Student: The target is a bacterial MOSC domain-containing protein: MASVTHLHLAPLHKAGLTEVTEVLAVEGAGLEGDRYLGTTRNVTVVAKGELDEAADRLGYPIPAGATRRNITVDADRLPRTTGALIHLGEAVLSVWRDCPPCERMYQTVGPGAREALEGRAGIAAQVVKGGLIRVGDPVRFEPDPGDM

The starting antibody Fv is: VH: EVQLQESGPSLVKPSQTLSLTCSVTGDSVTSYGRSWIRKFPGNKLEYMGYIDFLGHTYYHPSLKSRISITRDTSKNQYYLQLNSVTTEDTATYYCASGTQGVWGAGTTVTVSS VL: DIVLTQSPATLSVTPGDSVSLSCRASQSVSEYLHWYQQKSHESPRLLIKYATKLQSGIPSRFSGSGSGTDFTLSINSVETEDFGMYFCQQLYYLPFTFGGGTKLEIK

Modelled complex:
């Protein structure tokens, strides 16, 4: 059973991320305290298993939050099918699409990061059921990526 | 099965360049980040640097002026060059696959007149 | 550079004893700490990845715990093949660094 391992928010008017232990997901709007709240398909999730695969190619680990994604889970992979559901504590997210790595990954992770993180840099999603998400909360996929 | 094997001289004179080869079998040298690590007499380990899957390198700051890590994908090998060695560079040298925790058997290099 | 302090430097035990080896970091390295075993005349063997992840082929009597600055490698019921050197390595800040080691030896 996968679990939430890290939560990061991008506060309004700040360049850096803030690590938190819990966050309220707001249906149709996003994560409370994140500057993207109120935009569409604005919640990002990354799997530690996918980050570890990228890290193996680079030869050094990629810390949680270095990709600037909101929610880190200890799953091996994430579903990328549009409309797949991710249950995170009391909240449910619906997958929108893959999040491609960007030029900032070079700055936050290191040289070669964009190439290593291709297909491994997380997904963007929409909150379809609001609720509290906490570090340690169970994570469940519908459908399970291993069954696809 | 992935294997790493170091080769090179066991004795190098001070002020010379130490050159070591790591031969990779069981996968491509470009599959993973590769590193060099050395163990001094007295069991102190030092991470010397890495080369990533695309050829980008990192070097320990204390070695940056003297170290080079390179590779040859056609031979499936990567290399350590350490210039201007002194007796303080006497150590067992290991090649390793970064975060995988896979190490070669090590090769002992003595720097002595 | 992050200093990793391992204690004790030497641990003398009888087979069947359970032991804990400590690694303390000078500042937080989160979970980015590996544990290695190195027996005489062998290369280091990865036991525990990222503080707690037991590696394939490593006996279940080995376990890792901790995060941040304080880490523990535990061996439940030491066997004769377990004697040797144990090192921790942090992989959070470059340059990556190793602890000074703990020698596990027969009493």
């Amino acid at each position: 059973m996968a679990s939430v391992t890290h939560l990061h928010l991008a506060p309004l008017h700040k360049a850096g991320l803030t690590e938190v232990t819990e966050v309220l997901a707001v249906e149709g709007a996003g994560l409370e305290g994140d500057r993207y709240l109120g935009t569409t398909r604005n919640v990002t999730v990354v799997a530690k298993g996918e980050l570890d695969e990228a890290a193996d190619r680079l030869g050094y680990p990629i810390p949680a939050g270095a990709t600037r994604r909101n929610i880190t889970v200890d799953a091996d992979r994430l579903p990328r099918t549009t409309g797949a559901l991710i249950h995170l504590g009391e909240a449910v997210l619906s997958v929108w699409r893959d999040c491609p790595p960007c030029e900032r990954m070079y700055q936050t992770v290191g040289p070669g990061a964009r190439e290593a993180l291709e297909g491994r840099a997380g997904i963007a999603a929409q909150v379809v059921k609001g609720g509290l998400i906490r570090v340690g909360d169970p994570v469940r996929f519908e459908p399970d990526p291993g069954d696809m | 099965e992935v294997q790493l094997q170091e080769s090179g001289p066991s004795l190098v004179k001070p002020s010379q360049t130490l050159s070591l080869t790591c031969s990779v079998t069981g996968d491509s040298v470009t599959s993973y980040g590769r590193s060099w690590i050395r163990k001094f007499p007295g069991n102190k380990l030092e991470y010397m640097g890495y080369i990533d899957f695309l050829g980008h390198t990192y070097y320990h700051p204390s070695l940056k002026s003297r170290i080079s890590i390179t590779r040859d994908t056609s031979k499936n090998q990567y290399y350590l060059q350490l210039n201007s060695v002194t007796t303080e560079d006497t150590a067992t040298y290991y090649c390793a696959s970064g975060t995988q925790g896979v190490w070669g058997a090590g090769t002992t290099v003595t720097v002595s007149s | 550079d992050i200093v990793l302090t391992q204690s004790p430097a030497t641990l003398s035990v009888t087979p069947g004893d359970s032991v804990s080896l400590s690694c303390r970091a000078s500042q937080s390295v989160s979970e980015y700490l590996h544990w290695y075993q190195q027996k005489s005349h062998e290369s280091p063997r990865l036991l525990i990845k990222y503080a707690t992840k037991l590696q394939s082929g490593i006996p279940s009597r080995f376990s890792g715990s901790g995060s941040g600055t304080d880490f523990t490698l535990s061996i439940n019921s030491v066997e004769t093949e377990d004697f040797g050197m144990y090192f921790c390595q942090q992989l959070y800040y470059l340059p990556f660094t190793f602890g000074g080691g703990t020698k596990l030896e027969i009493k």

Tutor: Nothing here is measured in a lab; the structures and the effects of mutations all come from a predictive model.

Student: The first round is H:G33D + H:G98D + L:L91V. What do the original residues touch?

Tutor: H: and L: mark the heavy and light chains, each numbered sequentially, and unprefixed residues are the target's. H:G33 makes backbone hydrogen bonds with D56 and R57, H:G98 grazes G59, and L:L91 rests on P61. The combination is predicted to be strongly deleterious, leaving no reliable binding pose. Aspartates may crowd the glycine sites and repel D56, though no mutation can be blamed individually. The starting design remains our template, the best so far.

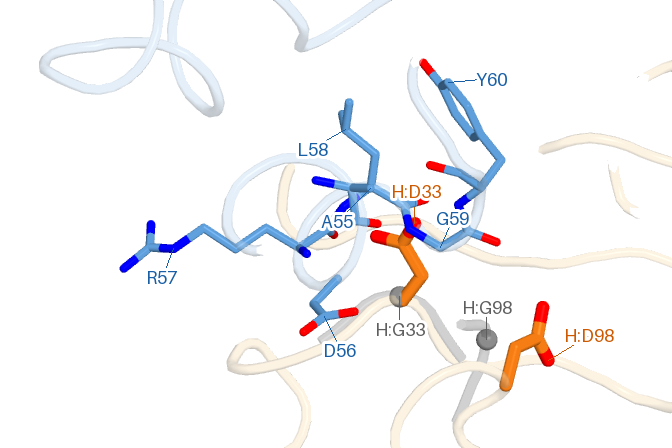
H:G33D and H:G98D are overlaid on the earlier pose beside target residues A55 to Y60, with old side chains gray, new ones orange and the target blue. Dashes in these pictures mark polar contacts in a single prediction; the discussion ignores those that don't recur across predictions.

Student: What about L:Y50F?

Tutor: L:Y50, in CDR-L2, lies against P61. Removing its hydroxyl is predicted to be neutral, so the template stands. Phenylalanine still meets P61, which suggests the ring suffices for that contact. Elsewhere, H:T99 shifts from P61 toward D56 and G59, and L:E31 loses its salt bridge with K48.

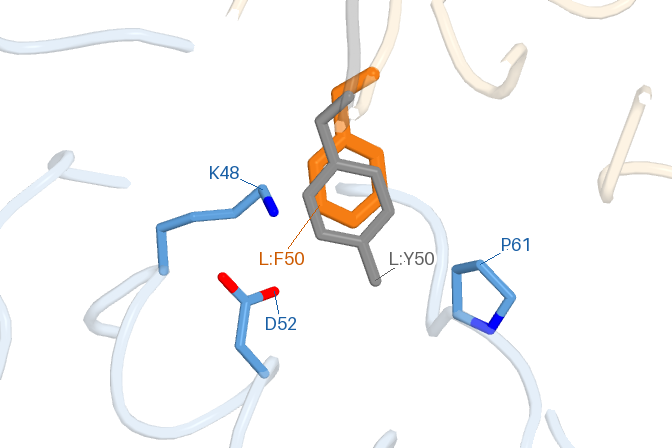
L:Y50F is shown with target K48, D52 and P61.

Student: And L:L94K, in CDR-L3?

Tutor: The leucine has no consistent contact with the target. Predicted binding is stronger with lysine, and this becomes the template. L:K94 only brushes Y60, while L:Y50 gains a hydrogen bond to D52, H:F53 leaves L58 and H:T99 leaves P61. These small shifts offer no clear explanation for the gain.

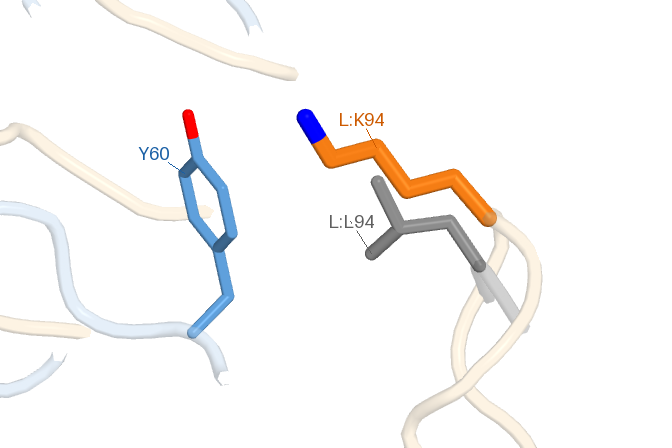
L:L94K is shown with target Y60.

Student: How does H:G33A + H:G101K + L:Y32F fare?

Tutor: H:G33 has its backbone bonds to D56 and R57, and H:G101, in CDR-H3, has no stable partner. L:Y32 covers P61 and P63 and hydrogen-bonds to the A64 backbone. The set is computed to be favorable, and all three carry forward.

H:K101 forms a salt bridge with D56, H:A33 keeps the backbone bond to D56, and L:F32 holds the prolines without the A64 bond. H:T99 adds contact with A55 and a backbone bond to D56, and H:Y50 reaches G59. L:Y92 slips off P63, and L:E31 loses a hydrogen bond to the target's H6. The new charge pair is a plausible cause, but this round cannot separate the mutations.

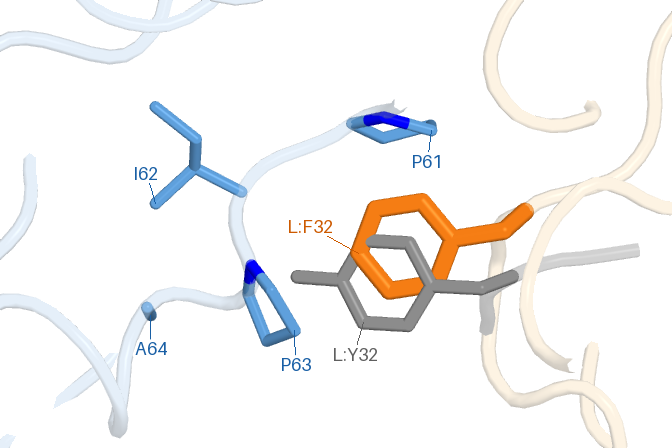
L:Y32F is shown with target P61, I62, P63 and A64.

Student: What happens with L:Y50Q?

Tutor: In the current template, L:Y50 hydrogen-bonds to D52 and presses against D52 and P61. Predicted binding is about the same, so tyrosine stays. Glutamine keeps the hydrogen bond but gives up the packing, and L:K94 loses touch with Y60. Apparently the ring is dispensable here, at least with a polar replacement.

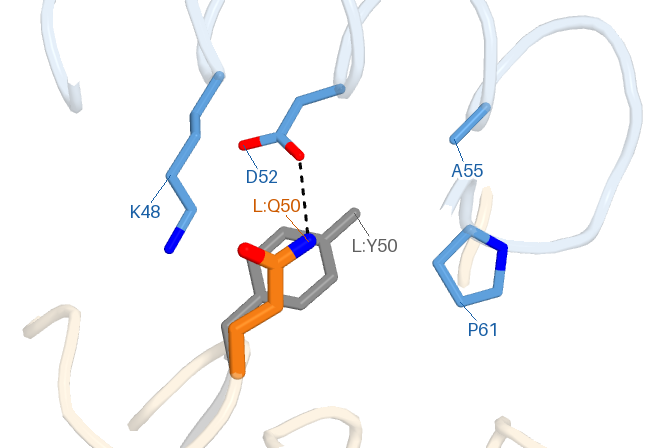
L:Y50Q is shown with target K48, D52, A55 and P61.

Student: Next is H:Y32K, in CDR-H1.

Tutor: That tyrosine leans on D56 and R57. Lysine is expected to help, and it joins the template. It touches only D56, without a salt bridge of its own, but H:K101 now also bridges to D52 and sits closer against D56. Extra positive charge probably suits this acidic stretch of helix.

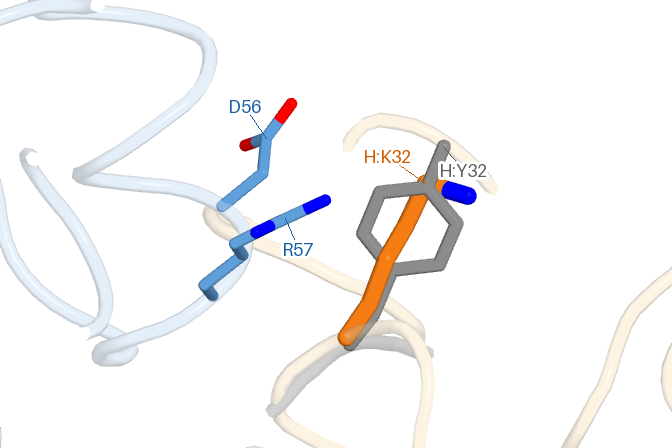
H:Y32K is shown with target D56 and R57.

Student: And H:D52V + H:F53Y + L:Y92L?

Tutor: In CDR-H2, H:D52 contacts L58, while H:F53 nestles against R57, E115 and A116 and makes a backbone bond to R57. L:Y92 only skims P63. The result is a predicted loss, and the template is unchanged.

H:V52 still meets L58, but H:Y53 retains only E115, and L:L92 has no lasting contact. H:A33 loses a backbone bond to R57 that the template has, H:S31 picks one up, and H:L54 leaves E115. The added hydroxyl may unseat the ring at H:53, although the other mutations could contribute.

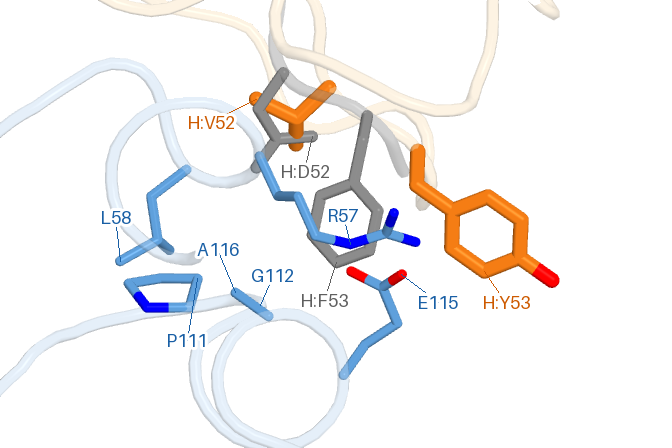
H:F53Y and H:D52V are shown with target R57, L58, P111, G112, E115 and A116.

Student: What does H:H56F do?

Tutor: This CDR-H2 histidine rests on P111. The swap is predicted to be neutral and is not kept. Phenylalanine makes the same contact, so either flat ring seems adequate against the proline.

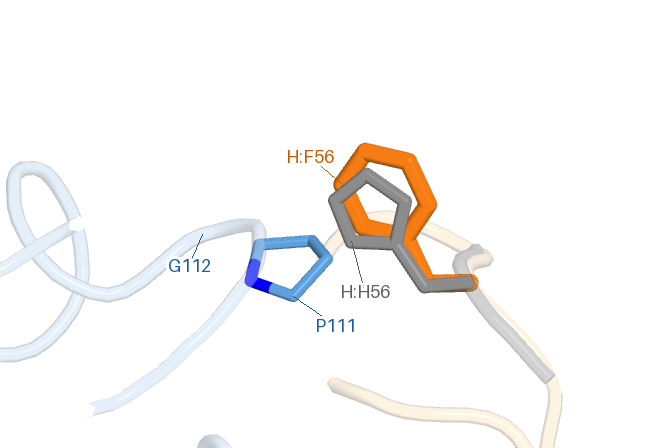
H:H56F is shown with target P111 and G112.

Student: How about H:D52F?

Tutor: The aspartate sits against L58. Replacing it with phenylalanine is computed to be unfavorable, so the template keeps H:D52. The ring touches L58, but H:Y50 loses G59 and Y60, and H:H56 loses P111. An aromatic group might seem a natural partner for leucine, yet its bulk probably displaces the neighboring side chains.

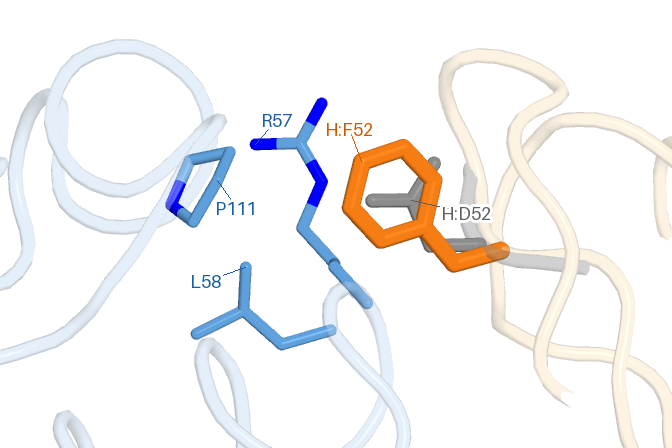
H:D52F is shown with target R57, L58 and P111.

Student: And L:F32M, in CDR-L1?

Tutor: L:F32 lies across P61 and P63. Methionine is expected neither to help nor to hurt, and phenylalanine stays. Both proline contacts persist, and L:Y92 settles back onto P63. A nonpolar side chain appears sufficient, aromatic or not.

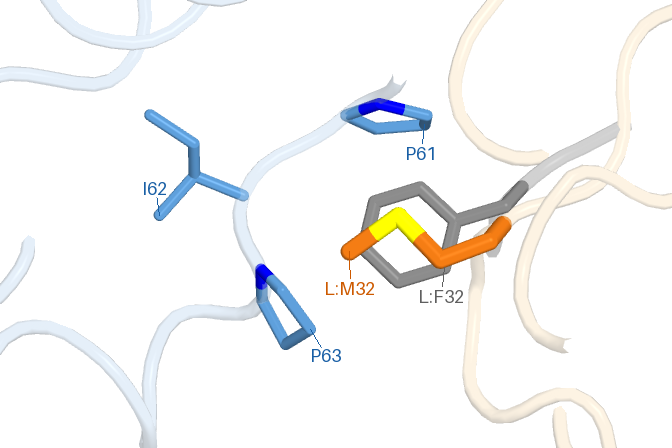
L:F32M is shown with target P61, I62 and P63.

Student: What comes of H:D52S + H:K101D + L:E31D?

Tutor: H:D52 touches L58, H:K101 pairs with the target's D52 and D56, and L:E31 pairs with K48. Predicted binding is weaker, so none is adopted. H:S52 and L:D31 preserve their contacts, but H:D101 puts a negative charge beside both target aspartates. Repulsion is the likeliest cause, even though the framework residue L:K49 gains a salt bridge with D56 and packs against D52.

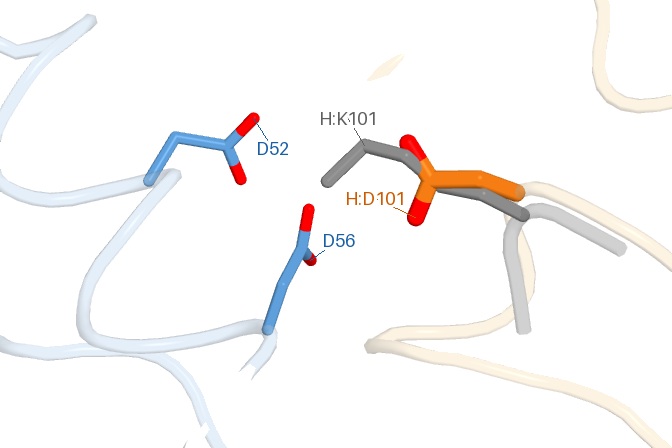
H:K101D is shown with target D52 and D56.

Student: What about H:D52E?

Tutor: This lengthens the acidic side chain next to L58. It is predicted to be neutral, leaving the template as it is. Glutamate keeps the L58 contact, while H:H56 comes off P111. Unlike with phenylalanine, H:Y50 stays on the target, perhaps because a flexible chain is easier to accommodate.

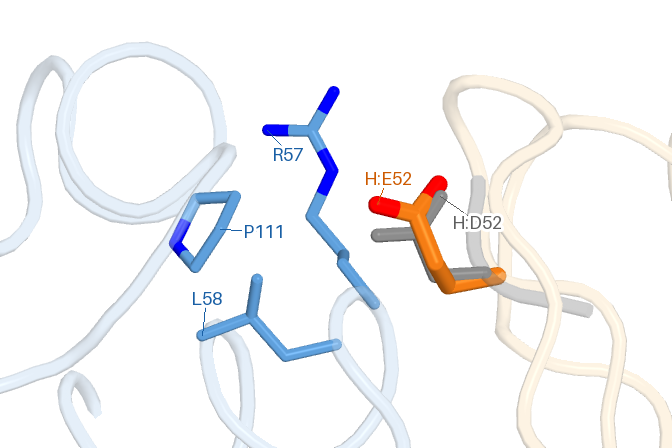
H:D52E is shown with target R57, L58 and P111.

Student: And L:Y92G?

Tutor: L:Y92, in CDR-L3, makes only glancing contact with P63. Predicted binding is essentially unchanged, and the tyrosine is retained. Glycine has no regular contact with the target, so this side chain seems to contribute little.

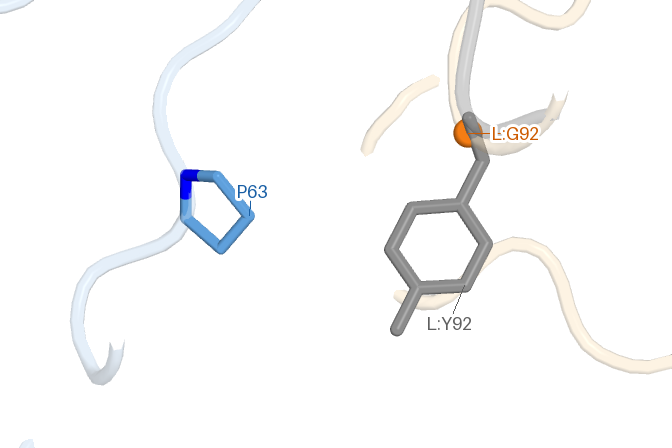
L:Y92G is shown with target P63.

Student: How does H:K101L turn out?

Tutor: The lysine forms salt bridges with D52 and D56 and packs against D56. Leucine is expected to hurt, so lysine stays. H:L101 scarcely reaches D56. Both L:K49's salt bridge and L:Y50's hydrogen bond to D52 disappear, as does H:Y50's contact with Y60. This single mutation suggests that the lysine supports a wider network, and that merely avoiding a negative charge is not enough.

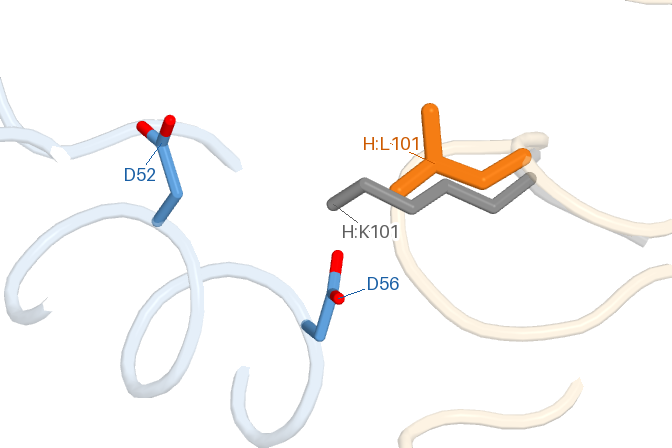
H:K101L is shown with target D52 and D56.

Student: And H:D52S by itself?

Tutor: Again the starting point is aspartate against L58. Serine is predicted to be neutral, and the template stands. The L58 contact survives, so the negative charge appears unnecessary. That also makes serine an unlikely cause of the earlier loss with H:D52S + H:K101D + L:E31D.

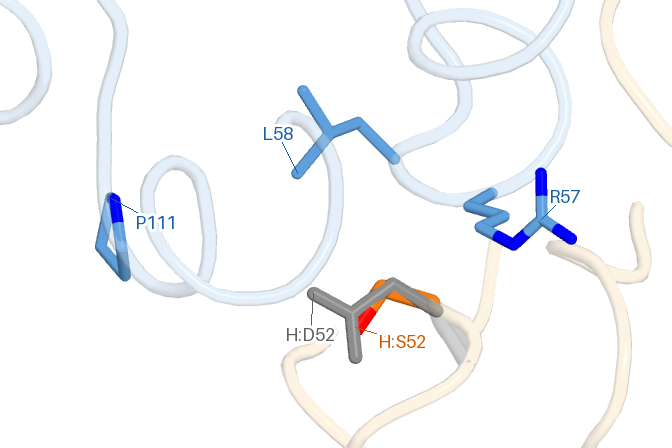
H:D52S is shown with target R57, L58 and P111.

Student: Which design is best overall?

Tutor: The one carrying H:Y32K + H:G33A + H:G101K + L:Y32F + L:L94K. Its predicted binding is much stronger than the starting design's, and its interface is modelled with confidence: VH: EVQLQESGPSLVKPSQTLSLTCSVTGDSVTSKARSWIRKFPGNKLEYMGYIDFLGHTYYHPSLKSRISITRDTSKNQYYLQLNSVTTEDTATYYCASGTQKVWGAGTTVTVSS VL: DIVLTQSPATLSVTPGDSVSLSCRASQSVSEFLHWYQQKSHESPRLLIKYATKLQSGIPSRFSGSGSGTDFTLSINSVETEDFGMYFCQQLYYKPFTFGGGTKLEIK

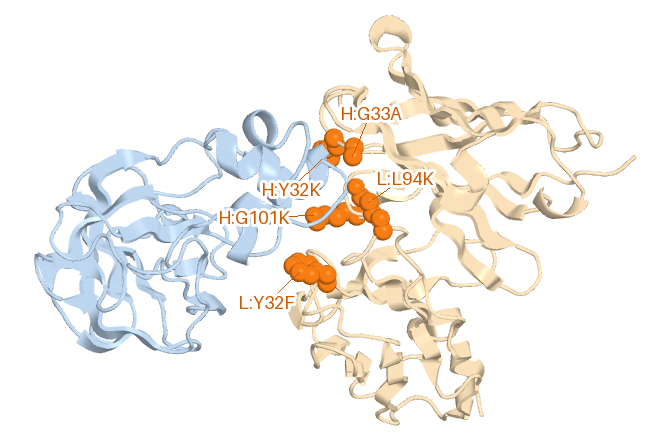
The final complex has the target in pale blue and the binder in pale orange, with side chains that differ from the start as orange spheres.

Student: So what does this target want from a binder?

Tutor: The predictions favor positive charge facing its D52 and D56. Lysine at H:101 has the clearest support, accompanied by H:K32 and L:K49. Nearby, H:T99 hydrogen-bonds to D56, and a small residue at H:33 bonds to the backbone of D56 and R57.

They also favor keeping H:F53 against R57, E115 and A116, with H:D52, or serine or glutamate there, beside L58. H:Y50, L:F96 and L:K94 surround Y60, with lysine preferred over leucine at L:94. L:L91 and a nonpolar residue at L:32 cover the P61 and P63 patch. L:50, L:92 and H:56 each tolerate the single substitutions tried.

They argue against leucine or an acid at H:101 and against a bulky ring at H:52. Aspartates at H:33 and H:98 and tyrosine at H:53 also call for caution, though their predicted losses come only in combination with other mutations.